Biochemist: How does a small protein cover exposed hydrophobic side chains while also satisfying the charges and backbone groups of the loops beside them? That is the problem at this site on human Neuralized-like protein 4 (NEURL4).

The target sequence is: TLEFLENHGKNILLSNGNRTATRVASYNQGIVVINQPLVPQLLVQVRIDFLNRQWTSSLVLGVITCAPERLNFPASACALKRAAWLLRGRGVFHNGLKICEKFGPNLDTCPEGTILGLRLDSSGGLHLHVNGVDQGVAVPDVPQPCHALVDLYGQCEQVTIVNP

The starting minibinder, 80 residues long, is: SKYRVTIEVEGDPEALKRVALMIRWIAERLGLKVEIEVKDGKLRITIEGLSEELAKELAEYLKLLAEDWGLKVEVKIEES

The predicted pose of the binder on its target:
Amino acid sequence: TLEFLENHGKNILLSNGNRTATRVASYNQGIVVINQPLVPQLLVQVRIDFLNRQWTSSLVLGVITCAPERLNFPASACALKRAAWLLRGRGVFHNGLKICEKFGPNLDTCPEGTILGLRLDSSGGLHLHVNGVDQGVAVPDVPQPCHALVDLYGQCEQVTIVNP
Amino acid sequence: SKYRVTIEVEGDPEALKRVALMIRWIAERLGLKVEIEVKDGKLRITIEGLSEELAKELAEYLKLLAEDWGLKVEVKIEES
Repeated sequence: TLEFLENHGKNILLSNGNRTATRVASYNQGIVVINQPLVPQLLVQVRIDFLNRQWTSSLVLGVITCAPERLNFPASACALKRAAWLLRGRGVFHNGLKICEKFGPNLDTCPEGTILGLRLDSSGGLHLHVNGVDQGVAVPDVPQPCHALVDLYGQCEQVTIVNP
Repeated sequence: SKYRVTIEVEGDPEALKRVALMIRWIAERLGLKVEIEVKDGKLRITIEGLSEELAKELAEYLKLLAEDWGLKVEVKIEES
């Protein structure tokens, strides 16, 4: 079963059998990682449960390609300089470099109830799904194994893993 | 006011292929012209038309990318 790993950002409280992550303080320290690596047949989905619109930026979604169980997370996902492929706003980032200015919808404007999904295709391409609709290839070739990551940043205060 | 980044990489052939494809993909998304050639068993990749700031950022990024794939890499930045 898919769960968030016990190793997570300092401001995260896990609940609902480790399927719900809540950021309980501040605007950062909210990184969570899915316990199973992505494989081509696996669609990892999270629902945005609660947003606080006083912040202008929202969650970051992506993958890490290093072993997550004992990783020391930075305060925000975008500070990861190694082994990270991230979607933030409309941009795609790899190891701190913005490599695409515009991909998919703006994550900063996704409302509560939005279901965001990640999967790998057979070529190792990373796909974003929004409310069940494939947005295409965000990254053409992600090294495996990799794990889905969510940073409950800014606006995003709670997400829950949901089944397809 | 334009800069060129050149990297030379060597190592496992499959890793070289994947790194080259990734670099081409990234350059395309950034609107940059990339040239890739094979000389003496090494892969040479040249990216032109860069601002000084982007050349520095890209050079560091490409070095780390190649090293993550276990490749031996040399990077240089030249004003062109």

Structural biologist: Every structure and binding effect here is computed, not measured. Two binder helices face the target's strand residues W85, H94, L97 and I99, with its R82, D141 and P143 in nearby loops.

Biochemist: The first candidate changes the binder's K to R at position 2 and R to K at position 29. What happens?

Structural biologist: K2 has no steady target partner, and R29 rests against target C100. The pair is predicted to boost binding slightly and becomes the running best. R2 finds no partner either, and K29 only grazes target I99, so the contacts don't explain the gain.

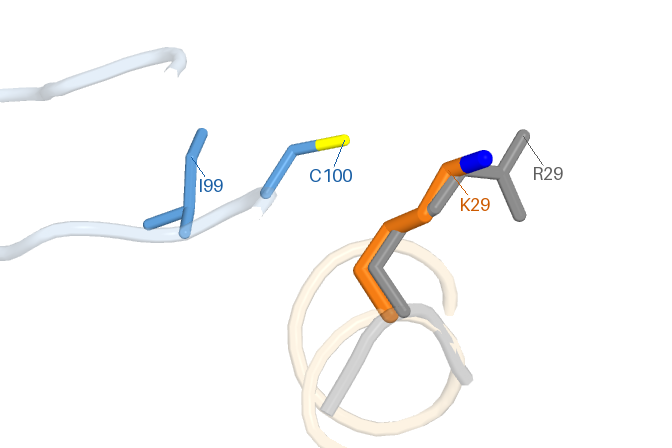
R to K at position 29 near target I99 and C100, with the old side chain gray, the new one orange and target residues blue. In every panel, a dashed line is a polar contact in that particular model; the text goes by what most predictions agree on, which may be fewer bonds.

Biochemist: What about R to K at position 2 with W to F at position 25?

Structural biologist: W25, on the first helix, covers target I99 and P140. The candidate is computed to be unfavorable and is dropped. It has no reliable pose, but phenylalanine may be too small to replace the broad indole.

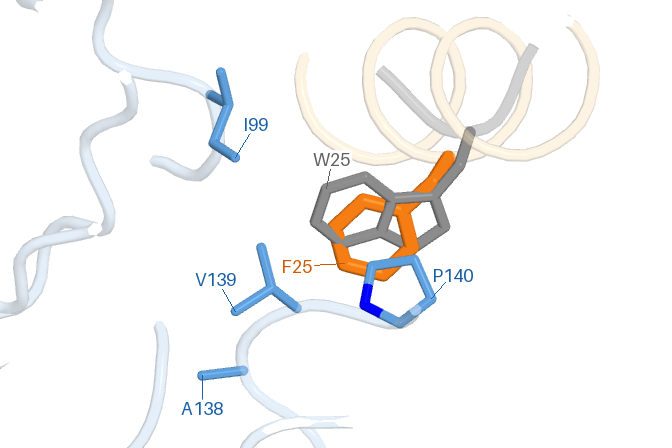
W to F at position 25, with target I99 and P140.

Biochemist: And R to K at position 2 with D to N at position 68?

Structural biologist: D68, on the second helix, forms a salt bridge with target R82. These mutations are predicted to diminish binding greatly, and neither is kept. The binder's placement becomes uncertain, plausibly because a neutral amide complements arginine poorly.

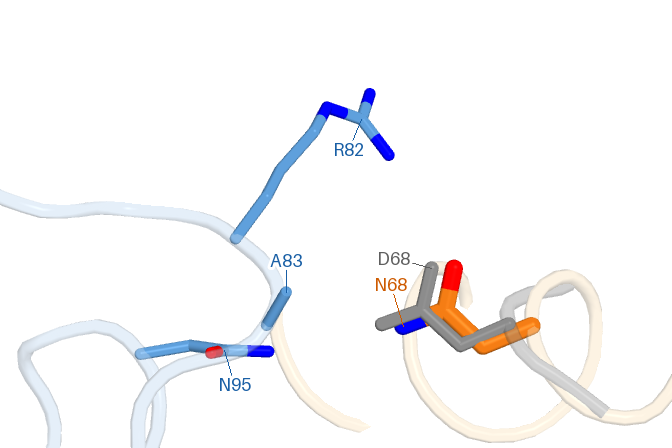
D to N at position 68, with target R82, A83 and N95.

Biochemist: Suppose R to K at position 2 comes with L to M at position 30?

Structural biologist: L30 touches target I99. This candidate is slightly superior by the score and becomes the running best. M30 reaches both L97 and I99 of the target, and binder K29 settles against I99. Methionine's longer, flexible chain may help.

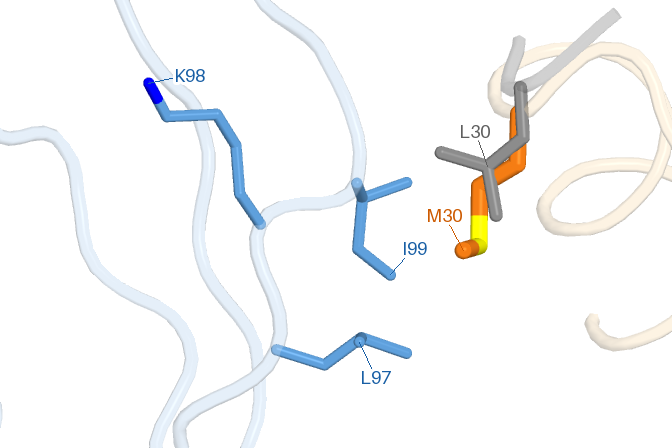
L to M at position 30, with target L97, K98 and I99.

Biochemist: How do M to L at position 22 and M to L at position 30 fare?

Structural biologist: M22 lies against target W85, P140 and D141, while M30 spans target L97 and I99. The result is slightly inferior by the score, so the running best stands. L22 retains only W85, and L30 only I99. Shorter reach could be responsible, at either position.

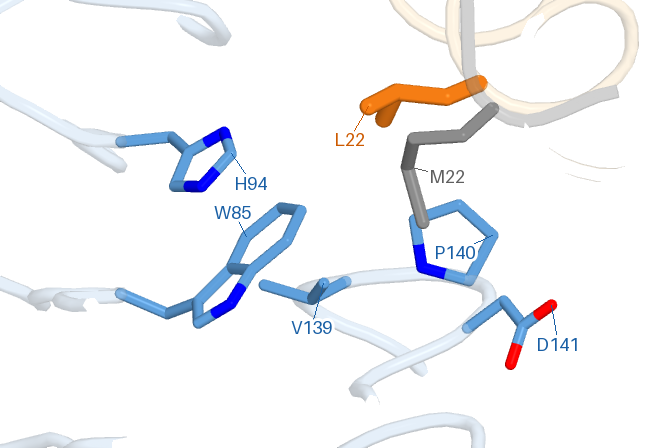
M to L at position 22, with target W85, P140 and D141.

Biochemist: What of M to L at position 22, L to M at position 58 and D to E at position 68?

Structural biologist: M22 has those same partners, L58 skims target L97, and D68 pairs with target R82. The trio is predicted to boost binding and is carried forward. L22 again keeps only W85, while M58 sits against L97. E68 trades the salt bridge for hydrogen bonds to target N95 and the backbone of target A83. Added length at 58 and 68 may outweigh the lost packing.

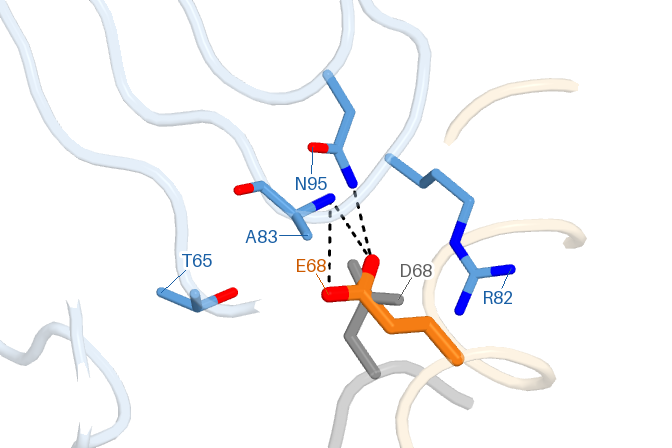
D to E at position 68, with target R82, A83 and N95.

Biochemist: Next, R to W at position 18 and K to W at position 29?

Structural biologist: R18 makes a salt bridge with target D141 and touches target P143; K29 brushes target I99 and C100. The candidate is computed to be highly unfavorable and is set aside. No dependable pose emerges. Two bulky indoles may be hard to fit, especially with the salt bridge gone.

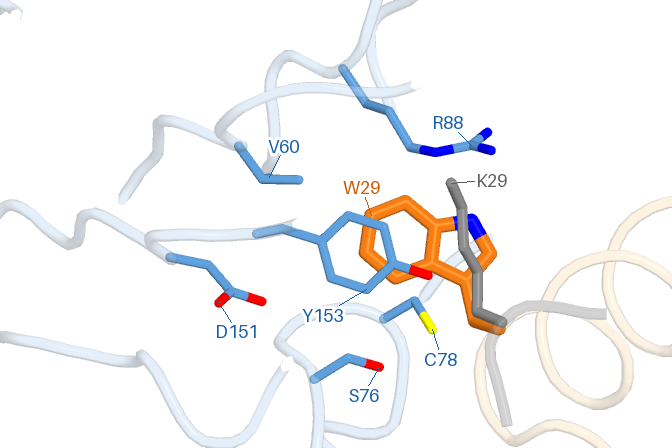
K to W at position 29, with the old binder laid onto the new pose and target residues including C78, R88 and Y153.

Biochemist: And E to R at position 14, R to Y at position 18 and L to R at position 21?

Structural biologist: Of these, only R18 steadily engages the target, at D141 and P143. The combination is predicted to boost binding greatly, giving a new running best. Y18 lies against both residues and hydrogen-bonds to the D141 backbone, R21 takes over the salt bridge, and R14 stays free. Dividing packing and charge pairing between two side chains probably suits this loop.

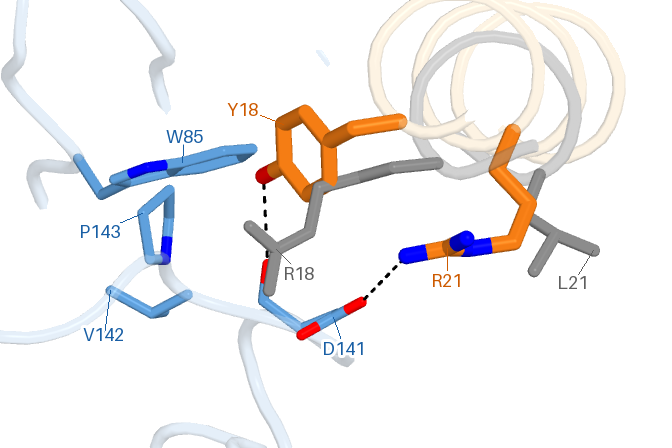
R to Y at position 18 and L to R at position 21, with target D141 and P143.

Biochemist: What follows from R to E at position 14 and L to M at position 54?

Structural biologist: R14 has no lasting contact, and L54 just reaches target L97. Predicted binding is essentially unchanged, so the running best stays. E14 is also free and M54 equally marginal, suggesting that the previous gain owes little to position 14.

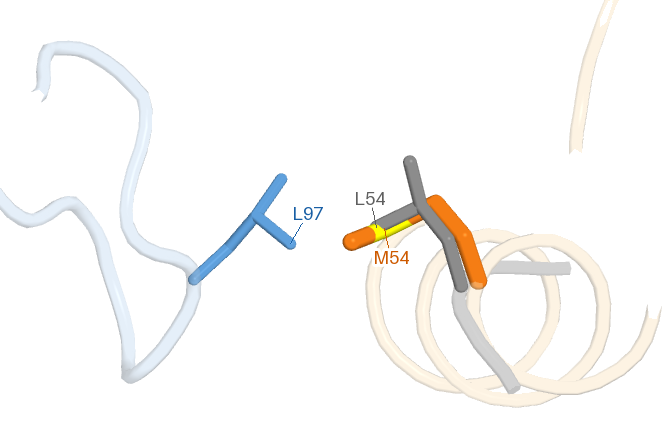
L to M at position 54, with target L97.

Biochemist: How about L to I at position 32 and K to E at position 63?

Structural biologist: Neither original residue holds on to the target. The candidate is about level by the score and isn't adopted. The replacements make no steady contact either, although binder L64 now meets target K81.

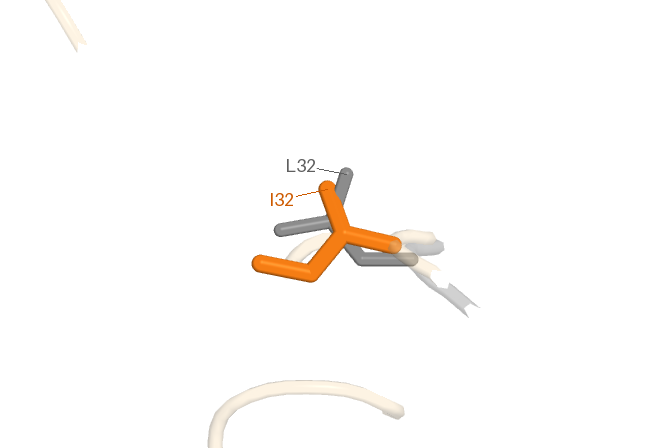
L to I at position 32, with no target residue near enough to draw.

Biochemist: What comes of Y to K at position 18, W to L at position 25 and E to Q at position 68?

Structural biologist: Y18 engages target D141 and P143, and W25 covers target I99 and P140. E68 rests against target R82 and A83, with hydrogen bonds to the A83 backbone and target N95. The candidate is far inferior by the score, and the running best is retained. Its pose is too uncertain to assign contacts, but losing two aromatic side chains and an acid may weaken the fit of both helices.

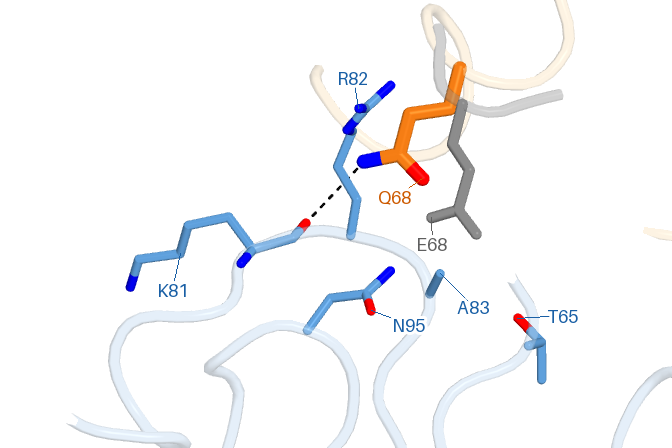
E to Q at position 68, with target R82, A83 and N95.

Biochemist: Then I to L at position 47, K to E at position 63 and E to L at position 79?

Structural biologist: All three lack steady target partners. Together the mutations are computed to be favorable, and they enter the running best. The new residues also lack partners, but binder W25 gains target W85, and binder K29 regains target I99. Positions 47 and 79 lie in strands, so a subtle adjustment of the fold is possible, though no single mutation can be credited.

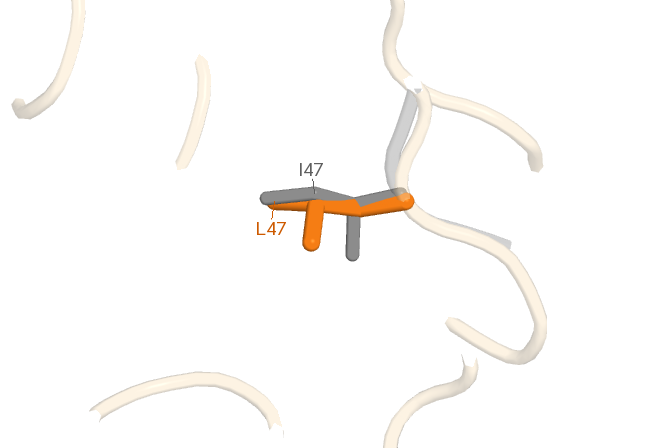
I to L at position 47, with no target residue within drawing range.

Biochemist: What does M to I at position 30 do alone?

Structural biologist: M30 now leans only on target I99. The mutation is computed to be roughly neutral, and methionine stays. I30 scarcely reaches target K98, and the contacts just gained by W25 and K29 disappear, which casts doubt on them as the cause of that improvement.

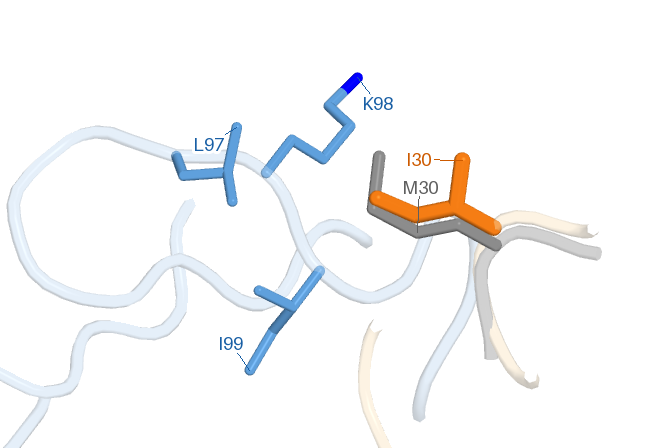
M to I at position 30, with target L97, K98 and I99.

Biochemist: And W to Y at position 25 with Y to Q at position 61?

Structural biologist: W25 covers target W85, I99 and P140. Y61 hydrogen-bonds to target H94 and lies across target H94, N95 and L97. The pair is predicted to diminish binding sharply and is discarded. There is no trustworthy pose; shrinking an aromatic surface on one helix and removing one from the other probably costs too much packing.

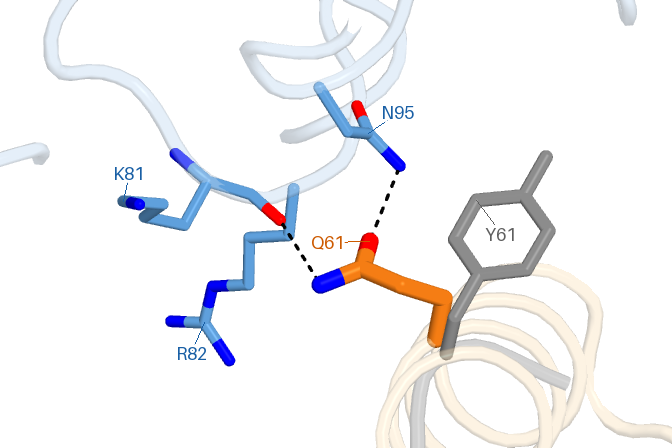
Y to Q at position 61, with the old binder laid onto the new pose and target K81, R82 and N95.

Biochemist: Which design is best overall?

Structural biologist: The one that adds L47, E63 and L79. It is far superior to the start by the score, with a confidently predicted interface.

Its sequence is: SKYRVTIEVEGDPRALKYVARLIRWIAEKMGLKVEIEVKDGKLRITLEGLSEELAKEMAEYLELLAEEWGLKVEVKIELS

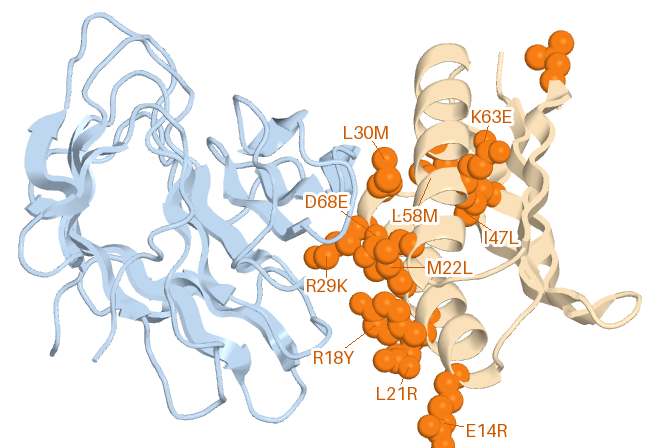
The whole final complex, with the target pale blue, the binder pale orange and side chains that differ from the start as orange spheres.

Biochemist: So what does this target want from a binder?

Structural biologist: The predictions favor a hydrophobic center with polar partners at its edges. On the first helix, binder L22, W25, I26 and M30 cover target W85, I99 and P140. On the second, M58 and Y61 cover target L97 and H94, and W69 meets target P143. The target's D141 loop appears to suit a hydrogen-bonding aromatic at 18 with an arginine at 21, while its R82, A83 and N95 suit an acid at 68, glutamate in the best design.

The predictions argue against neutral amides at 68, smaller side chains at 25, glutamine at 61 and paired tryptophans at 18 and 29, though each warning comes from combined mutations. Positions 30 and 54 seem tolerant of similar hydrophobic side chains.